Fitting a nanobody to a UbiC transcription regulator-associated domain

This site posed the problem of covering greasy and charged groups with a single binding surface. On the target, a UbiC transcription regulator-associated domain-containing protein from Gammaproteobacteria, a helical stretch placed leucine, tryptophan and proline next to an arginine, while nearby strands and loops offered acidic side chains and exposed backbone. Burying nonpolar groups generally helps binding, but burying polar ones is costly unless they find partners.

The target sequence was: MLRPASAHVAEAFGINEGENVIHLRTLRRVNGVALCLIDHYFADLRFWPVLQTFSHGSLHDLLRDRLDVELTRVRTKISARRAQAKESKLLEIPNMAPLLCVRTLNSREGESLTAEYSVSLTRADMIEFTMEH

The starting nanobody, numbered sequentially rather than by an antibody scheme, was: QVQLQESGGGLVQAGGSLRLSCAASGSTFSFDVMGWYRQAPGKQRELVAVIIGGDPEYADSVKGRFTISRDNAKNTVYLQMDSLRPEDTAVYYCNARRYSSGIYYYWGQGTQVTVSS

Here is the predicted structure of the unmutated complex.
Amino acid sequence: MLRPASAHVAEAFGINEGENVIHLRTLRRVNGVALCLIDHYFADLRFWPVLQTFSHGSLHDLLRDRLDVELTRVRTKISARRAQAKESKLLEIPNMAPLLCVRTLNSREGESLTAEYSVSLTRADMIEFTMEH
Amino acid sequence: QVQLQESGGGLVQAGGSLRLSCAASGSTFSFDVMGWYRQAPGKQRELVAVIIGGDPEYADSVKGRFTISRDNAKNTVYLQMDSLRPEDTAVYYCNARRYSSGIYYYWGQGTQVTVSS
């Protein structure tokens, strides 16, 4: 949907709060179990005629296949918090259950401007991050 | 300097119609997105309609009653407002966007629309 940017969304794109952005919410399930709730934001409204047709599958595949937009990860912030009531219902978990919050900035390949900002909320009891150095 | 100028606002009775126009001047380029926003007293500014590459998008509250259109040759965007209701009373703002090395927003000064019952 097209909606006004909240403060953290506006900061991610370097735009004024209240400017309309594209907002898509996806729920990922694995073997019927709700795992991850993802809010996707895009400031380039030219993506909307295509993104409004999204129903299932990979959002990034849709961007690549229909818009010739290839995204690369620029920055990821990981934090933890407790689920609020509506998040608990969507993820089918107890209220105040621990979540990993992953905020990601993606840009178009070869560009510095943020193309996508995403916020994922993942059940902390069902995920493990591995980083190699 | 890019300037956006709205016209066509005014007072109208419920069920009536108005046509808003917004002309852009001082631009050497075409805008990627043009649209209309409104702000009622004590409320946040809200999207009414946008036109993106010829594709219109409407707020649910105005869908079927309002029509956005654009004349690229005149660098002008229009809002045809039909079946007006008192809740449509607001200041209506023209907006344009350009995507280049950044995201550039241009705003008009606003035109008052008042719908009496």
């Amino acid at each position: 949907m097209l909606r006004p940017a909240s403060a953290h969304v506006a900061e991610a794109f370097g735009i004024n709060e209240g400017e309309n952005v594209i907002h898509l919410r996806t729920l990922r399930r694995v073997n019927g179990v709700a795992l991850c709730l993802i809010d996707h934001y895009f400031a380039d409204l030219r993506f909307w005629p295509v993104l409004q047709t999204f129903s299932h599958g990979s959002l990034h595949d849709l961007l690549r296949d229909r818009l010739d937009v290839e995204l690369t990860r620029v920055r990821t912030k990981i934090s933890a918090r407790r689920a609020q009531a509506k998040e608990s219902k969507l993820l089918e978990i107890p209220n105040m259950a621990p979540l990993l919050c992953v905020r990601t900035l993606n840009s178009r390949e070869g560009e510095s401007l943020t193309a996508e900002y995403s916020v994922s909320l993942t059940r902390a009891d069902m995920i493990e991050f591995t980083m190699e150095h | 300097q890019v300037q956006l100028q709205e016209s066509g606002g005014g007072l109208v009775q419920a069920g009536g119609s108005l046509r808003l126009s917004c002309a852009a001047s001082g631009s050497t380029f075409s805008f990627d997105v043009m649209g209309w926003y409104r702000q009622a007293p004590g409320k946040q500014r809200e999207l009414v309609a946008v036109i993106i590459g010829g594709d219109p998008e409407y707020a649910d509250s105005v869908k079927g009653r309002f029509t956005i259109s654009r004349d690229n040759a005149k660098n002008t965007v229009y809002l045809q407002m039909d079946s007006l209701r008192p809740e449509d009373t607001a200041v209506y703002y023209c907006n344009a966007r350009r995507y280049s090395s950044g995201i550039y927003y241009y705003w008009g000064q606003g035109t008052q629309v008042t719908v009496s019952s």

Every structure and every claim about binding here came from computation, and none from measurement.

At the start, the binder's CDR1 and CDR2 loops lay against the target's helical stretch, from L45 to P49. CDR3 reached from there to the target's I15, E19 and N20. Each step applied a pair of edits to the baseline, meaning the best design so far.

Step 1 changed E to Y at position 57 in CDR2 and S to G at position 100 in CDR3. E57 had touched the target's L2 and hydrogen-bonded to W48, while S100 had grazed L113. Predicted affinity rose, and this design became the baseline. Y57 lay against the target's W48, P49 and Q52, hydrogen-bonding to Q52, and G100 stayed peripheral. The binder's R97 also gained a salt bridge with the target's E19. An aromatic ring plausibly suited the largely nonpolar patch, though the edits were not separated.

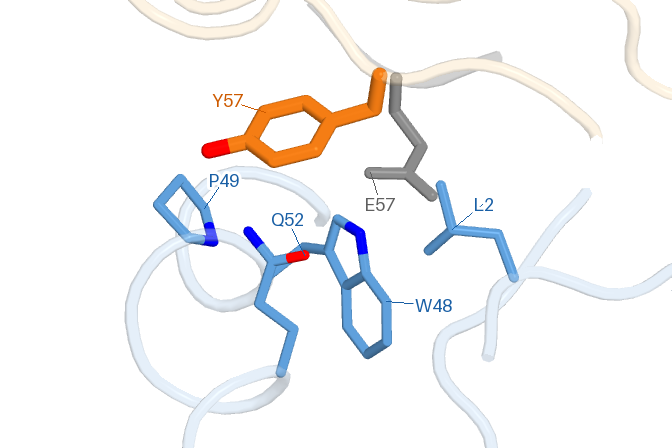
E to Y at position 57 near the target's L2, W48, P49 and Q52, with the old side chain gray, the new one orange and target residues blue. Dashes in these pictures mark polar contacts in a single prediction; the text goes by what most predictions agree on, which may be fewer bonds.

Step 2 combined I to V at position 52 in CDR2 with Y to W at position 105 in CDR3. I52 had nestled among the target's L45, R46, W48 and P49, and Y105 had covered I15, N16 and E19, hydrogen-bonding to N16. Predicted affinity fell sharply, and the binder could not be placed reliably. Valine may have underfilled the helical patch, or tryptophan may have fitted poorly beside the loop.

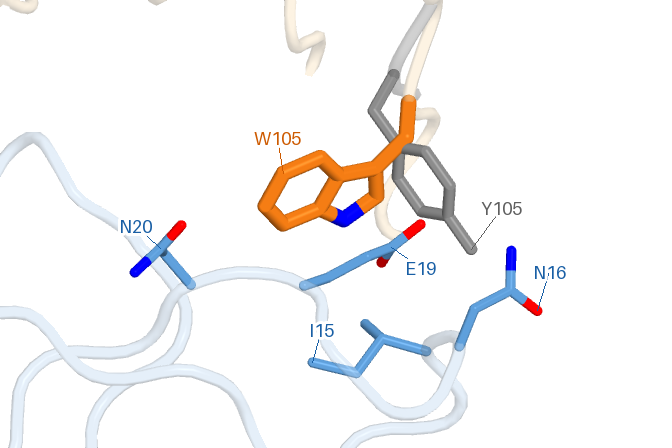
Y to W at position 105, with the target's I15, N16, E19 and N20.

In step 3, the edits were V to T at position 33 in CDR1 and Y to R at position 105. V33 had rested on the target's L45, and Y105 on I15, N16 and E19. Predicted affinity was about the same, so the baseline stood. T33 only brushed L45. R105 formed a salt bridge with the target's E19, while the binder's R97 lost its own, suggesting an exchange of partners with little net benefit.

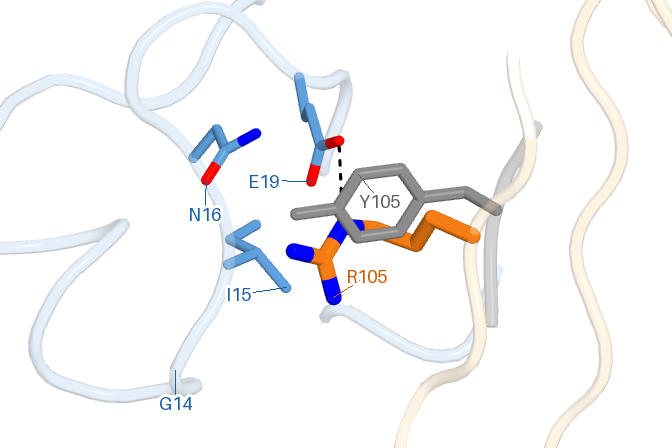
Y to R at position 105, with the target's G14, I15, N16 and E19.

Step 4 paired R to Q at position 97 in CDR3 with Y to R at position 105. R97 had bridged to the target's E19, bonded to the backbone of N20 and A43, and touched L45; Y105 had lain over the I15 loop. Predicted affinity hardly moved, and neither edit was kept. Q97 made only slight contact with L45, but R105 paired with E19, perhaps offsetting the loss.

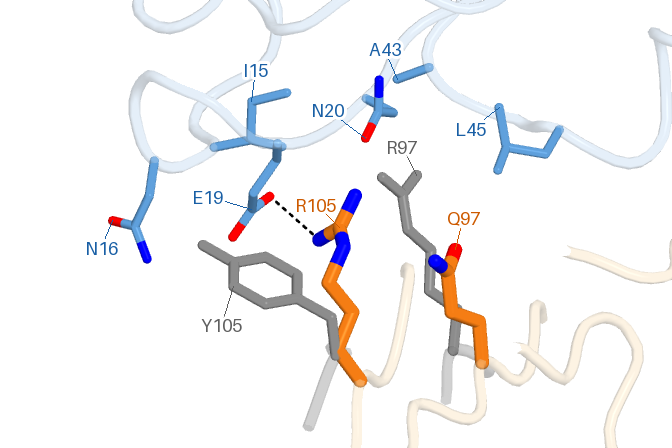
Y to R at position 105 and R to Q at position 97, with the target's I15, N16, E19, N20, A43 and L45.

Step 5 tried I to L at position 52 and Y to F at position 99 in CDR3. I52 had sat on the target's helical patch, while Y99 had lain against D44 and R46 and hydrogen-bonded to the backbone of A43 and L45. Predicted affinity was much lower, with no dependable binding pose. Leucine branches differently from isoleucine, and phenylalanine lacks tyrosine's hydroxyl, so either shape or hydrogen bonding could have been responsible.

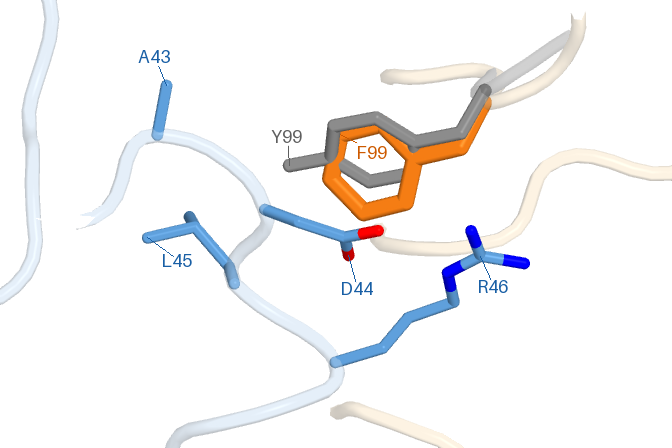
Y to F at position 99, laid onto the earlier design's pose, with the target's A43, D44, L45 and R46.

Step 6 made the edits Y to D at position 57 and Y to N at position 105. Y57 had covered the target's W48, P49 and Q52, and Y105 had covered I15, N16 and E19. Predicted affinity fell. D57 hydrogen-bonded to W48 and N105 to E19, but the binder's R97 and W107 lost their bonds to that glutamate. The short polar side chains probably buried less surface than the rings had.

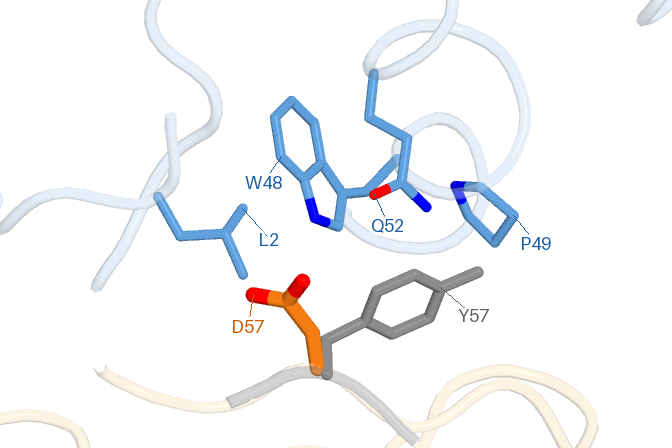
Y to D at position 57, with the target's L2, W48, P49 and Q52.

Step 7 brought I to F at position 52 and R to L at position 97. I52 had contacted the target's helix, and R97 had bonded to E19 and the backbone of N20 and A43. A steep fall in predicted affinity followed, and the pose became uncertain. The ring may have crowded the helix, and leucine could not supply arginine's hydrogen bonds.

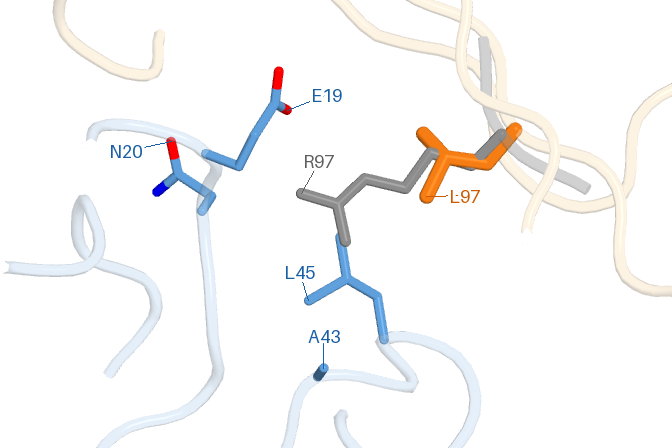
R to L at position 97, laid onto the earlier design's pose, with the target's E19, N20, A43 and L45.

Step 8 joined P to G at position 56 in CDR2 to Y to R at position 105. P56 had made no lasting target contact, while Y105 had touched I15, N16 and E19. Predicted affinity was higher, and both edits entered the baseline. R105 lay on the target's I15 and took over the E19 salt bridge from the binder's R97. G56 remained out of contact. Since R105 had brought no net gain with other partners, a more flexible CDR2 may have helped, or those partners may have masked its benefit.

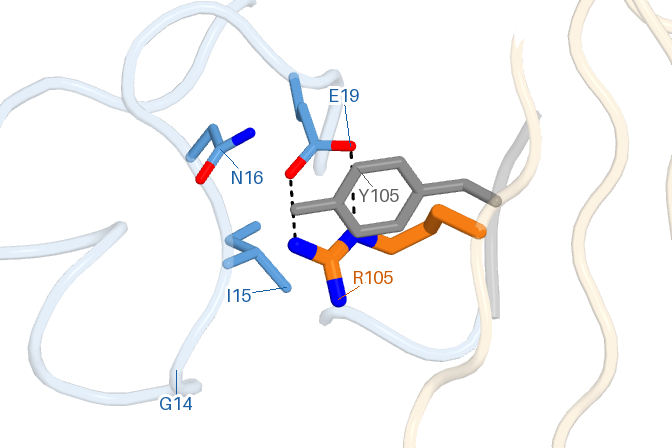
Y to R at position 105, beside the target's G14, I15, N16 and E19.

On this baseline, step 9 changed I to Y at position 52 and Y to A at position 99. I52 had touched the target's L45, W48 and P49, and Y99 had spanned A43 to R46. Predicted affinity dropped steeply, and no trustworthy pose emerged. Added bulk at the helix and the removal of a bonding ring were both plausible causes.

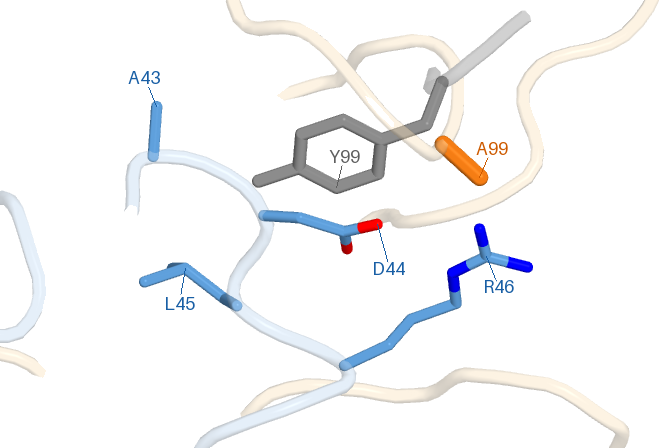
Y to A at position 99, with the target's A43, D44, L45 and R46.

Step 10 tested D to E at position 32 in CDR1 and I to L at position 103 in CDR3. D32 had formed a salt bridge with the target's R46, and I103 had rested on I15 and L113. Predicted affinity was far lower. E32 kept the bridge, but L103 barely reached its partners, and the binder's R97 and Y99 lost backbone bonds to the target's N20 and A43, respectively. These chemically modest edits may have shifted how CDR3 sat.

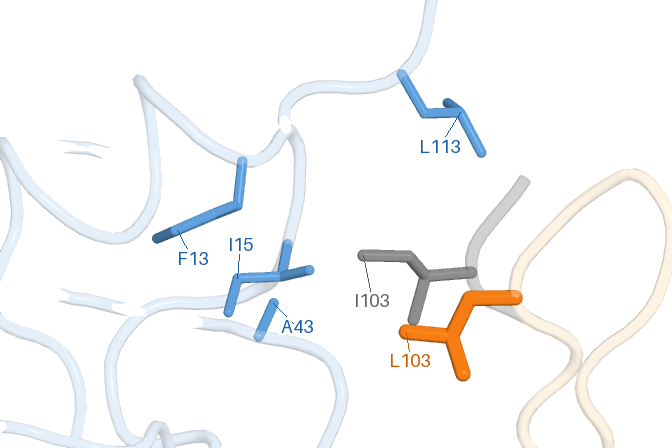
I to L at position 103, with the target's F13, I15, A43 and L113.

Step 11 combined Y to T at position 99 with I to L at position 103. Y99 had bonded to the target's A43 and L45 backbone, and I103 had touched I15 and L113. Again predicted affinity fell heavily, this time without a credible pose. Threonine has a hydroxyl but probably lacked tyrosine's reach, and leucine may have added to the damage.

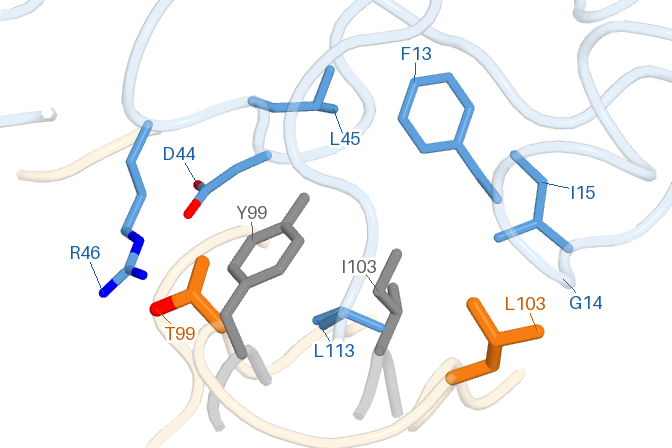
Y to T at position 99 and I to L at position 103, laid onto the earlier design's pose, with the target's I15, D44, L45, R46 and L113.

In step 12, the edits were Y to F at position 57 and Y to R at position 99. Y57 by then touched only the target's W48, while Y99 lay along A43 to R46. Predicted affinity was much lower, and the placement was unreliable. Because phenylalanine preserved the ring at 57, suspicion fell more on R99, which would bring positive charge near the target's R46.

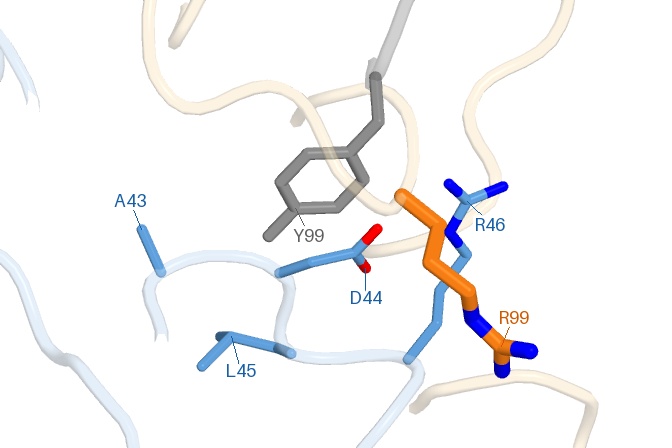
Y to R at position 99, laid onto the earlier design's pose, with the target's A43, D44, L45 and R46.

Step 13 made V to W at position 33 and I to H at position 52. Both old residues had contacted the target's L45, and I52 had also met W48 and P49. Predicted affinity fell a long way, leaving no convincing pose. Two rings, one of them polar, probably fitted badly where compact aliphatic groups had been.

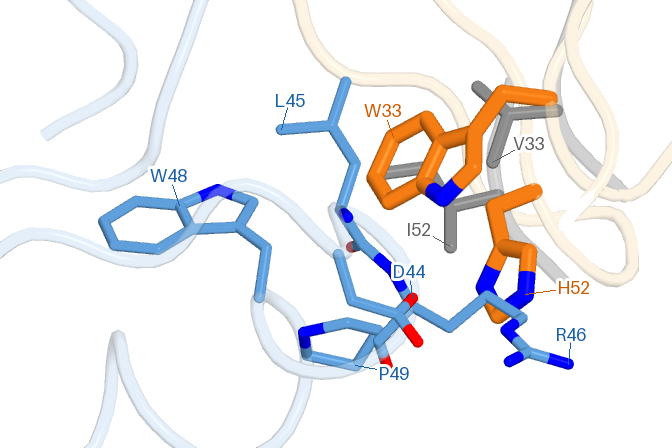
I to H at position 52 and V to W at position 33, laid onto the earlier design's pose, with the target's L45, R46, W48 and P49.

Step 14 paired Y to R at position 99 with R to K at position 105. Y99 had held the target's A43 and L45 backbone, and R105 had touched I15 and bridged to E19. The result was far lower predicted affinity and no settled pose. Lysine retained the charge, so losing Y99 seemed the likelier cause, although this was not isolated.

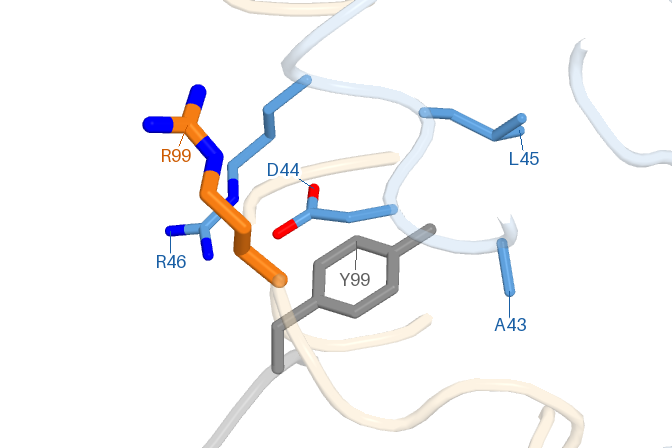
Y to R at position 99, overlaid on the earlier design's pose beside the target's A43, D44, L45 and R46.

Step 15 tried V to S at position 33 and R to Y at position 97. Both old side chains had touched the target's L45, and R97 had bonded to the N20 and A43 backbone. Predicted affinity fell sharply, and the binder's position was left in doubt. Serine offered less nonpolar surface, and a rigid ring may have been unable to follow arginine's path.

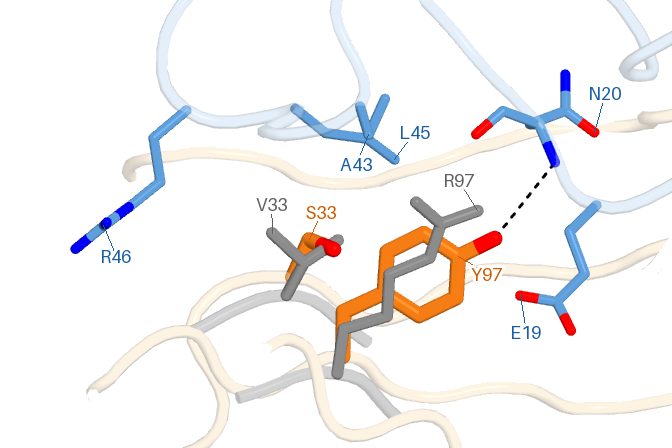
R to Y at position 97 and V to S at position 33, with the target's E19, N20, A43, L45 and R46.

Step 16 changed F to V at position 29 in CDR1 and G to R at position 102 in CDR3. F29 had had no regular target contact, and G102 had skimmed L113. Predicted affinity rose, giving a new baseline. Neither new residue engaged the target any further, but in the framework, the binder's Y37 gained a hydrogen bond to the target's N20 backbone and its W107 gained one to E19. The edited residues' own contacts did not explain the gain, which may have been indirect.

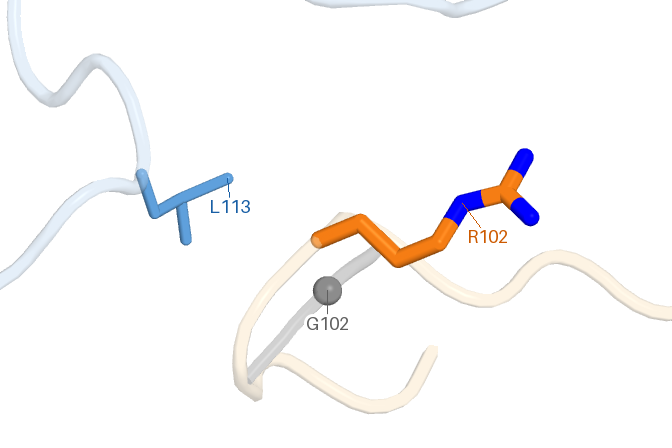
G to R at position 102, with the target's L113.

Step 17 combined R to Q at position 97 with S to R at position 101 in CDR3. R97 had bonded to the target's N20 and A43 backbone, while S101 had brushed S112 and L113. Predicted affinity was much lower. Q97 kept only the L45 contact, R101 remained marginal, and the binder's Y37 and Y99 lost bonds to N20 and A43, respectively. Glutamine had been tolerated in step 4, so its cost apparently depended on context, or R101 contributed.

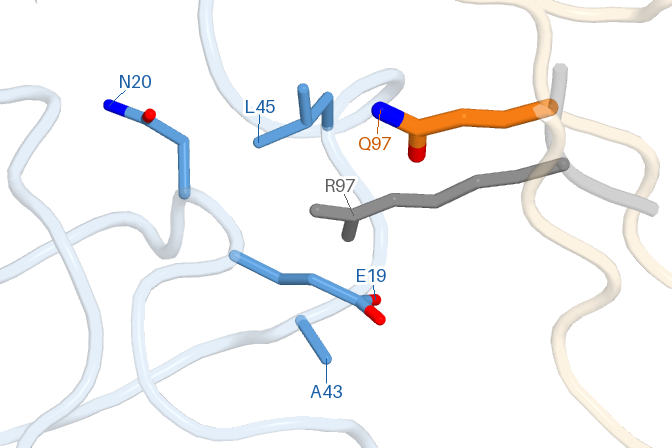
R to Q at position 97, with the target's E19, N20, A43 and L45.

Step 18 made R to S at position 97 and I to W at position 103. R97 had linked the target's N20 and A43, and I103 had rested on I15 and L113. Predicted affinity fell steeply. S97 lost contact, while W103 reached the target's F13, A43 and L113. The binder's D32 lost its salt bridge, and its Y37 and Y99 lost backbone bonds. The larger ring apparently could not compensate for the lost polar contacts, and may have helped displace them.

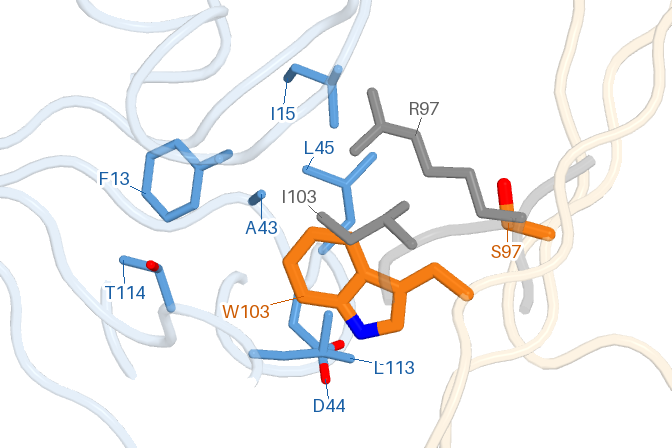
I to W at position 103 and R to S at position 97, with the target's F13, I15, A43, L45 and L113.

The best design came from step 16 and carried V29, G56, Y57, G100, R102 and R105. Its predicted affinity was far higher than at the start, although its modelled interface was only moderately confident.

Its sequence was: QVQLQESGGGLVQAGGSLRLSCAASGSTVSFDVMGWYRQAPGKQRELVAVIIGGDGYYADSVKGRFTISRDNAKNTVYLQMDSLRPEDTAVYYCNARRYGSRIYRYWGQGTQVTVSS

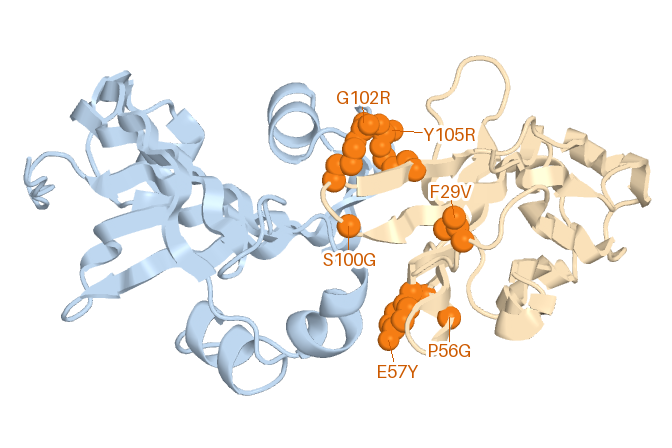
The whole final complex, with the target pale blue, the binder pale orange and side chains that differ from the start as orange spheres.

With the caution that every edit came in a pair, the predictions favored compact nonpolar side chains against the target's helix, with the binder's V33 on L45 and I52 among L45, R46, W48 and P49. Around these, they favored a tyrosine at 57 on the target's W48, an aspartate at 32 opposite R46, and an isoleucine at 103 on I15 and L113. They also favored partners for the target's exposed backbone, chiefly the binder's Y99 for A43 and L45 and its R97 for N20 and A43, supported by Y37. An arginine at 105 suited the target's E19, alongside the binder's W107.

The predictions argued most consistently against replacing the binder's I52 or Y99, since every design that did so lost a reliable pose, even with similar side chains. Replacing I103 also accompanied large losses, as replacing R97 usually did. The favored course was to preserve this core and vary its edges, including loop positions that scarcely touched the target.